# Pairing a strand and laying a helix against a bacterial hydrolase

A phenylalanine juts from one of the target's helices, and the starting binder gathers side chain after side chain around its ring. The target is a bacterial alpha/beta fold hydrolase, possibly just one domain of it, and the binder is a 93-residue minibinder. None of these binders has been made or tested, so every structure and binding effect here is a prediction.

The target sequence: MGIVTPQKIHFDTPLTLECNRTLPFFDLMVETYGELNADKSNAILICHALSGSHHAAGYHSSDDKKAGWWDTFIGPGKAIDTTRFFVVCLNNIGSCYGSTGPTSTNPETGKPYGPDFPLVTIKDWVKTQVMLSDYLGIDIWHAIVGGSMGGMQA

The starting binder: DHHFFLFIAINVPKGKKKPPVRFEFEAEGFHLDESNYSPRDIARFRRLVARLRALLAEYRRKLRAARSKEERRRILIELIRRILELVFDYLDN

That phenylalanine is the target's Phe73. The binder's second helix runs across it and ends with Asp92 in a salt bridge to the target's Arg84. Alongside, the binder's first strand pairs backbone to backbone with the target strand around Ile144 and Gly146. Each variant mutates the running best and is compared with it. Mutations always refer to the binder.

## The helix over Phe73

The first variant is L84F, at a helix leucine that rests on the target's Phe73 and Ile80. Predicted affinity is about the same, and the starting design stays the running best. The new ring also reaches the target's Trp70, Ala79 and Val145, so there appears to be room for it, but more contact brings no clear benefit.

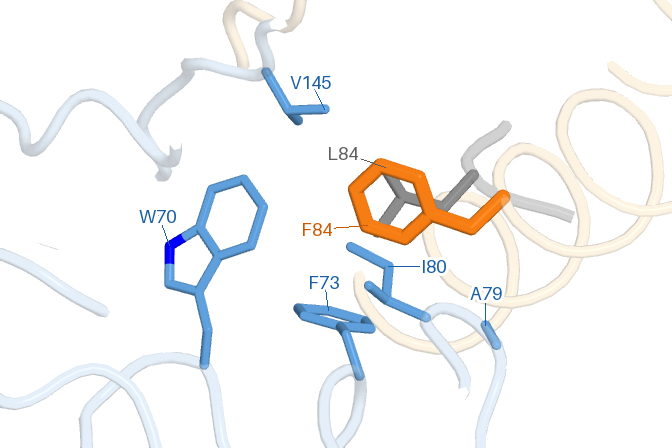
L84F beside the target's Trp70, Phe73 and Val145, with the old side chain in gray, the new one in orange and target residues in blue. Throughout, dashed lines are the polar contacts of just the one model drawn; the text counts only contacts that most of the models share.

One turn earlier, I80E replaces an isoleucine lying against the target's Trp69 and Phe73. This variant is more likely to bind, by the model, and becomes the running best. The glutamate keeps Phe73 and lets go of Trp69, while the binder's Leu6 picks up Trp70. No new polar bond appears, and the contacts do not readily explain the gain.

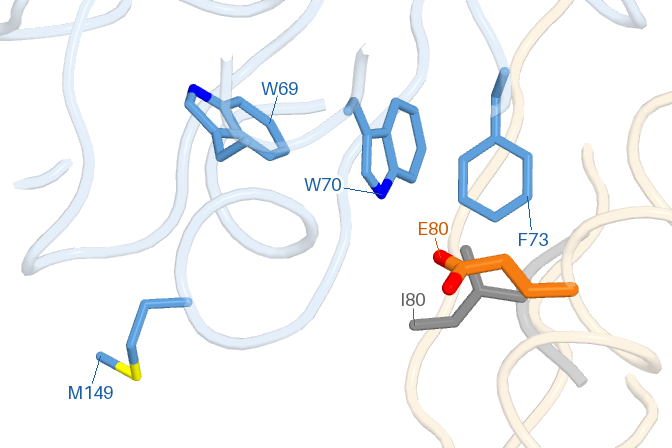
I80E with the target's Trp69, Trp70, Phe73 and Met149.

## The paired strand and the helix beside it

A9E and F88M come together. Ala9 hydrogen-bonds through its backbone to the target's Ile144, and Phe88 sits among the target's Ile44, Ile80, Phe85 and Val145. Predicted affinity rises, and both mutations are carried forward. Glu9 keeps the backbone bond. Met88 holds the same patch except for Val145, which the binder's Phe7 now touches. A flexible methionine may let the strand settle more closely, though either mutation could be responsible.

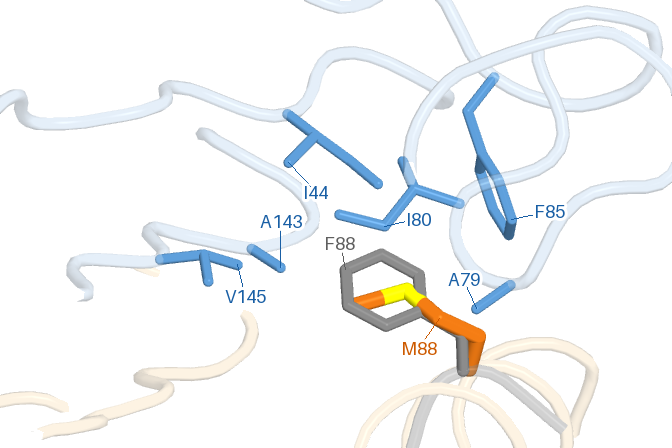
F88M among the target's Ile44, Ile80, Phe85 and Val145.

The next variant combines E9P, at that backbone bond to Ile144, with D92T, at the salt bridge to the target's Arg84. It is far less likely to bind, by the model, which cannot place it on the target with confidence. Proline lacks the amide hydrogen used in strand pairing and threonine has no charge, so both anchors may suffer.

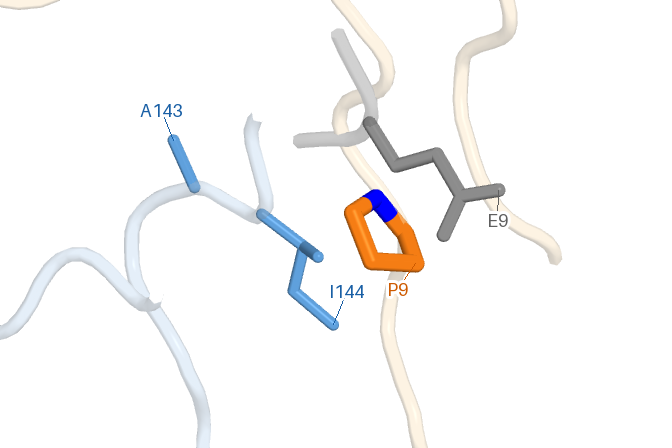
E9P, laid onto the earlier design's pose, beside the target's Ala143 and Ile144.

V12L alters a loop valine that touches the target's Ile144 and bonds to the backbone of Trp141, while I77W enlarges an isoleucine on Phe73. Predicted affinity falls, and the pair is dropped. The tryptophan adds the target's Thr72, but Leu12 only grazes His142, and the binder's Lys14 loses its bonds to Asp134 and Asp139. The loosened loop may contribute, as may the tryptophan's bulk.

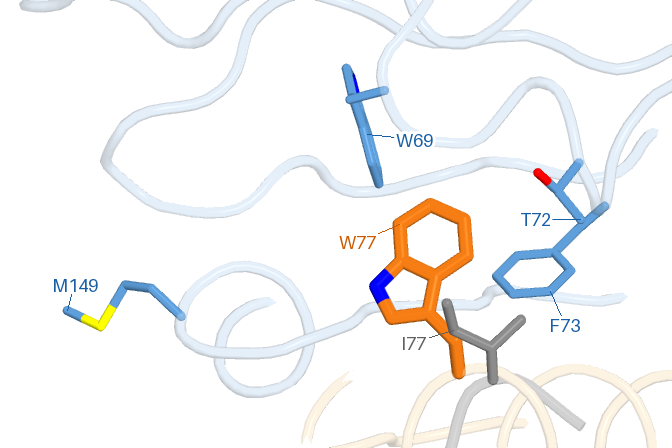
I77W near the target's Trp69, Thr72, Phe73 and Met149.

E9M returns to the strand position bonded to Ile144, together with R72L, at a helix arginine with no lasting target contact. Here predicted affinity drops sharply. Met9 keeps the backbone bond and even leans on Ile144, and Leu72 stays clear of the target, so the contacts offer no explanation. Trading two charged residues for greasy ones might unsettle the binder itself.

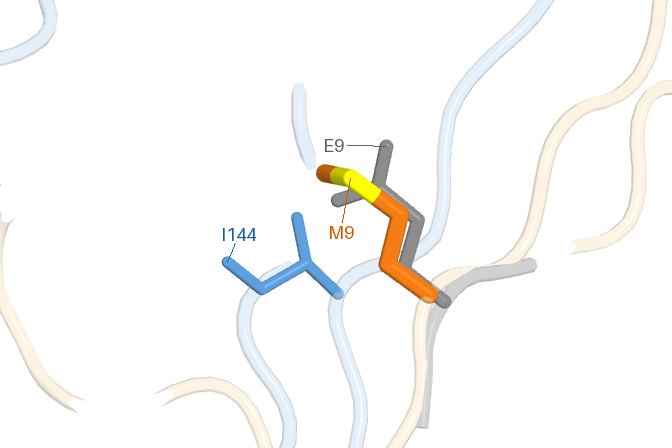
E9M next to the target's Ile144.

## The binder's tip and the Ile44 patch

H2L changes a histidine that brushes the target's Gly150, and M88K puts a charge where methionine meets the target's Ile44, Ile80 and Phe85. By the model, the result is much less likely to bind. The binder shifts: Leu2 finds the target's Met152, Lys88 moves to Ala79 and forms a salt bridge with Asp81, and the binder's Ile77 and Glu80 leave Phe73. Lysine plausibly avoids the hydrophobic patch and draws the helix out of place.

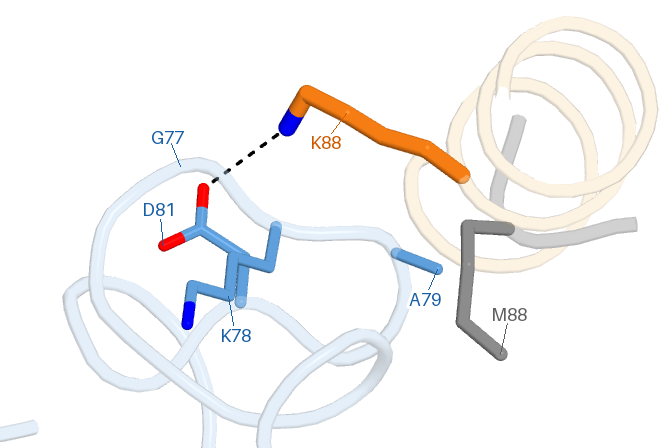
M88K, with the old binder laid onto the new pose, near the target's Gly77, Lys78, Ala79 and Asp81.

H2T changes the same histidine near Gly150 on its own. Predicted affinity hardly moves, and the running best stands. Thr2 makes no lasting contact and the binder's Glu80 slips off Trp70. The histidine seems dispensable, which points toward lysine as the trouble in the previous variant.

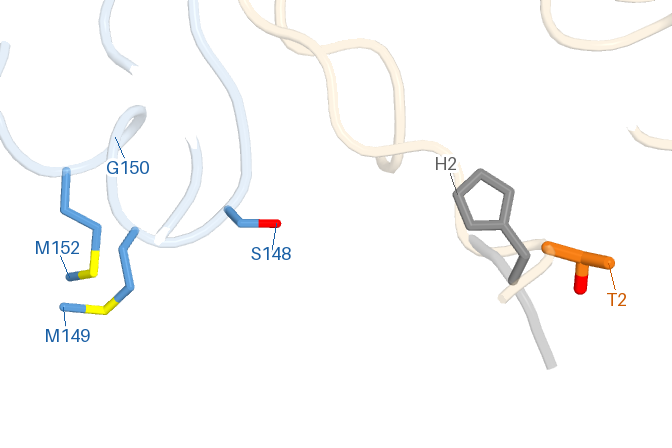
H2T near the target's Ser148, Met149, Gly150 and Met152.

I77E and M88P replace the helix residues on Phe73 and on the Ile44 patch, respectively. Predicted affinity falls steeply, and no reliable bound arrangement emerges. Proline tends to break a helix, and glutamate brings charge to an aromatic surface; either could account for the loss.

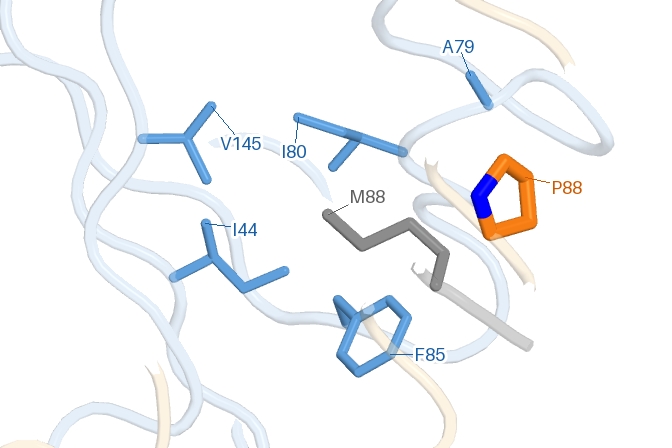
M88P with the target's Ile44, Ala79, Ile80, Phe85 and Val145.

M88V shortens the side chain on the target's Ile44, Ile80 and Phe85, while D92E lengthens the acid paired with Arg84. This variant is less likely to bind, by the model. Glu92 keeps the salt bridge and also touches Phe85, but Val88 reaches only Phe85. Valine is probably too short to fill the patch, and it is less comfortable in a helix.

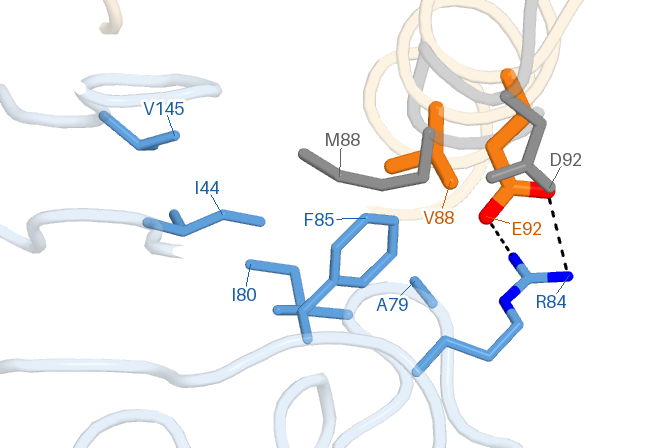
M88V and D92E by the target's Ile44, Ile80, Arg84 and Phe85.

## The aromatic face and the strand's flanks

H2F, at the histidine skimming Gly150, is paired with E80I, which restores isoleucine where glutamate touches the target's Trp70 and Phe73. Predicted affinity is roughly unchanged, so the running best keeps its glutamate. Phe2 finds no steady partner, and the isoleucine contacts the target's Trp69, Phe73 and Met149. The earlier advantage of glutamate may depend on its surroundings, or be masked by the second mutation.

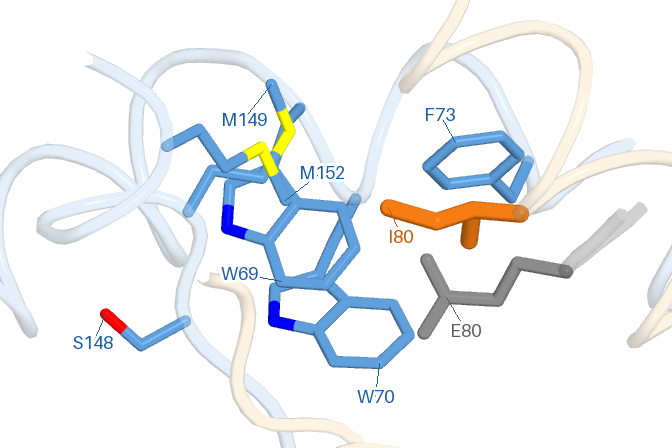
E80I among the target's Trp69, Trp70, Phe73 and Met149.

V12Q and I77K revisit the valine on the target's Trp141 and Ile144 and the isoleucine on Phe73. The model finds this variant about as likely to bind, and it is not kept. Lys77 lies against Thr72 and Phe73, presumably using its hydrocarbon stem. Gln12 just brushes Ile140, and the binder's Lys14 again loses Asp134 and Asp139. That loss is tolerated here, so it is unlikely to be the whole reason V12L with I77W fared worse.

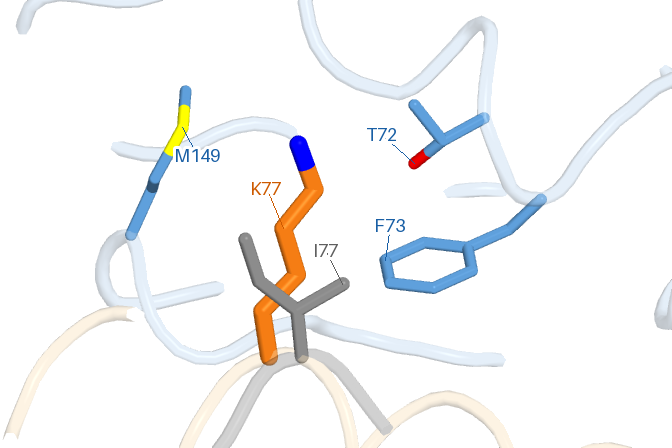
I77K against the target's Thr72, Phe73 and Met149.

L6I reshapes a leucine on the target's Trp70, and E9D shortens the residue bonded to Ile144. Predicted affinity holds steady, and neither is adopted. Ile6 barely reaches Gly146, but the binder's Leu84 takes up Trp70 and Asp9 preserves the backbone bond. Either acid seems to serve at position 9.

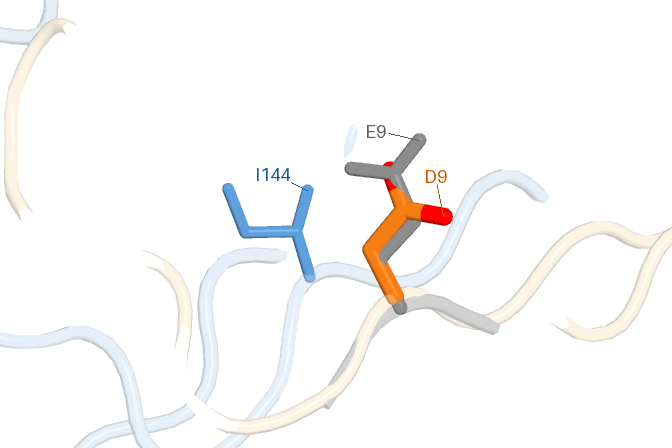
E9D beside the target's Ile144.

F4E replaces a phenylalanine that by now has no steady contact, and I10L an isoleucine only lightly touching the target's Trp141, His142 and Ala143. Predicted affinity rises, making this the running best. Glu4 forms a backbone bond with the target's Ser148, and Leu10 settles on Ala143. The binder's Leu6 and Leu76 also gain Met149, although Met88 loses Phe85. Both ends of the strand appear better seated, but the credit cannot be divided.

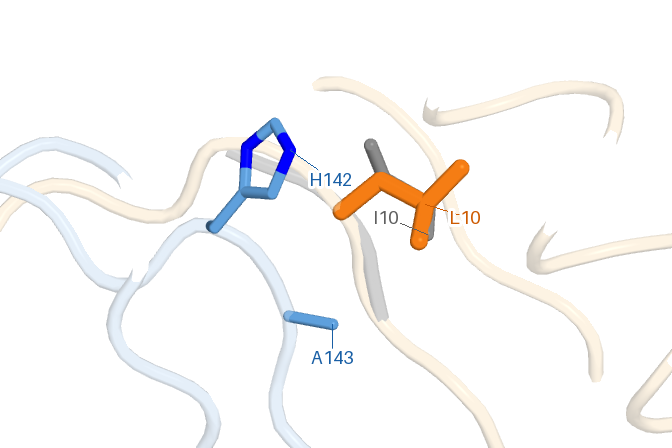
I10L next to the target's His142 and Ala143.

## The loops and the surface around Met149

P13L swaps out a loop proline that only grazes the target's Asp139 and Ile140. With this single mutation, the binder is far less likely to bind, by the model. Leu13 makes no steady contact, the pose shifts, and the binder's Glu4 and Leu6 lose their hold around Ser148 and Met149. Proline's rigidity probably shapes the loop and keeps the strand aligned.

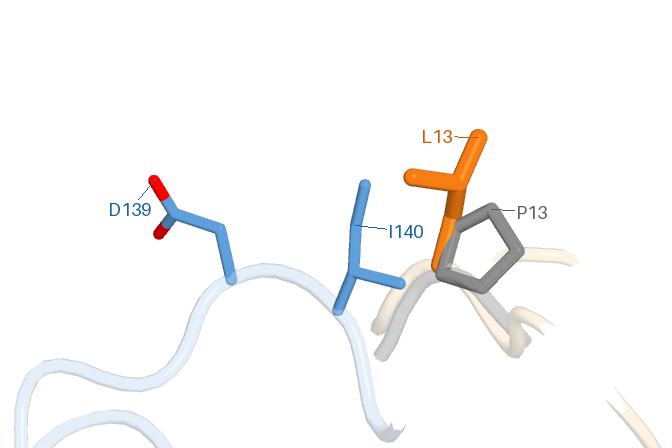
P13L near the target's Asp139 and Ile140.

F25R and L84E put charges in place of a phenylalanine on the target's Met149 and a leucine on Trp70 and Phe73. Predicted affinity plunges, and the model finds no convincing pose. Burying charge against these nonpolar side chains is likely costly, though the two effects cannot be separated.

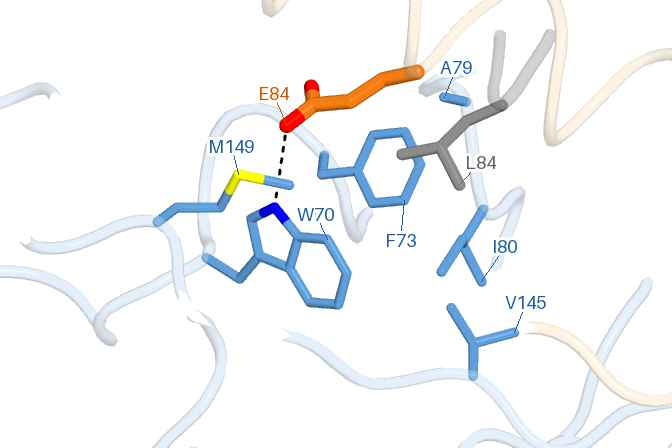
L84E with the target's Trp70, Phe73, Val145 and Met149.

F5W enlarges a ring that makes glancing contact with the target from Gly146 to Met149. There is little change in predicted affinity, and the phenylalanine stays. The tryptophan lies on Met149, Gly151 and Met152, but as with L84F, a larger footprint does not help.

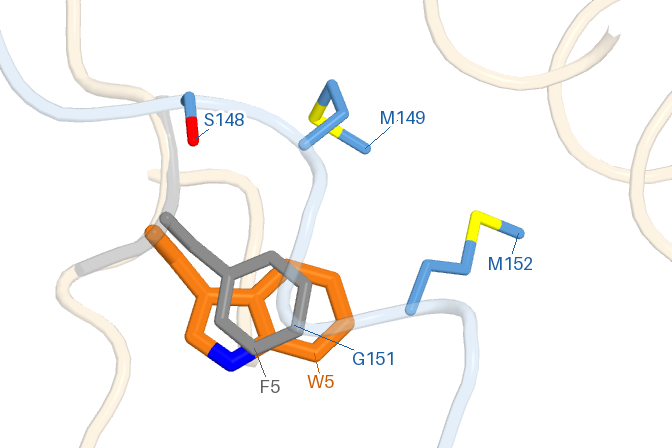
F5W beside the target's Ser148, Met149, Gly151 and Met152.

D1Y changes the binder's first residue, which has no lasting contact, and R81I replaces an arginine resting on the target's Phe73. The variant is less likely to bind, by the model, and is set aside. Tyr1 stays free, and the new isoleucine touches Thr72 and Phe73. The binder's Leu6 and Leu76 both lose Met149, which may outweigh the added helix contact.

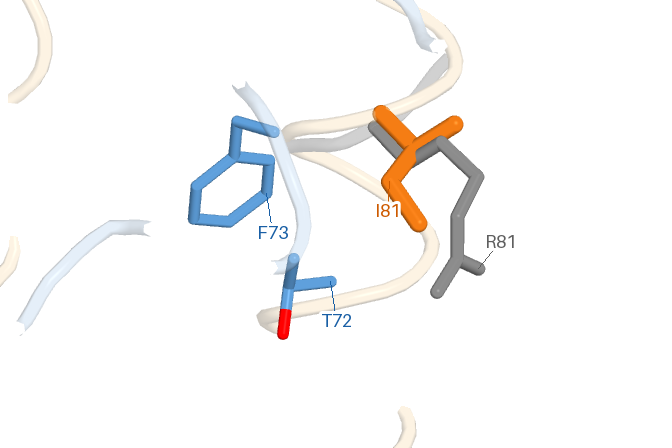
R81I against the target's Thr72 and Phe73.

## What the target wants

The overall best design carries F4E, A9E, I10L, I80E and F88M. Its predicted affinity is far above that of the start, and its interface is modelled with confidence.

The final sequence: DHHEFLFIELNVPKGKKKPPVRFEFEAEGFHLDESNYSPRDIARFRRLVARLRALLAEYRRKLRAARSKEERRRILIELERRILELVMDYLDN

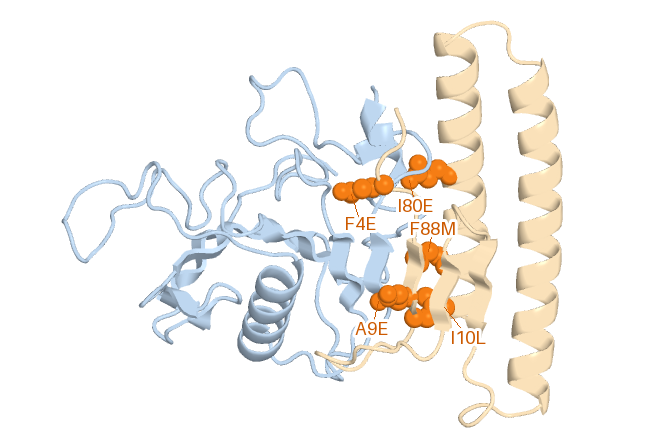
The whole final complex, with the target in pale blue, the binder in pale orange and side chains that differ from the start as orange spheres.

The predictions favor an unbroken run of backbone pairing. Binder positions 4, 7, 9, 11 and 12 bond along the target from Ser148 back to Trp141, with Phe7, Ile8 and Leu10 covering Val145 and Ala143. An acid suits position 9, and Pro13 is worth keeping although it hardly touches the target.

On the helix, they favor leucine or phenylalanine at 84, over the target's Trp70 and Phe73, and a long nonpolar side chain such as methionine at 88, facing Ile44. Position 92 is best left acidic to meet the target's Arg84. The binder's Ile77 and Arg81 flank Phe73, and lysine is tolerated at 77. Glu80 ends up hydrogen-bonded to the target's Ser148 and the Met149 backbone, though isoleucine can also serve there. The binder's Leu6, Phe25, Leu76 and Ile83 give Met149 a hydrophobic cover.

The predictions argue against proline within the paired strand or the helix, charge at 25, 84 or 88, and a short side chain at 88, though each of these was tried only alongside another mutation. Extra bulk alone, at positions 5 and 84, brings no predicted gain.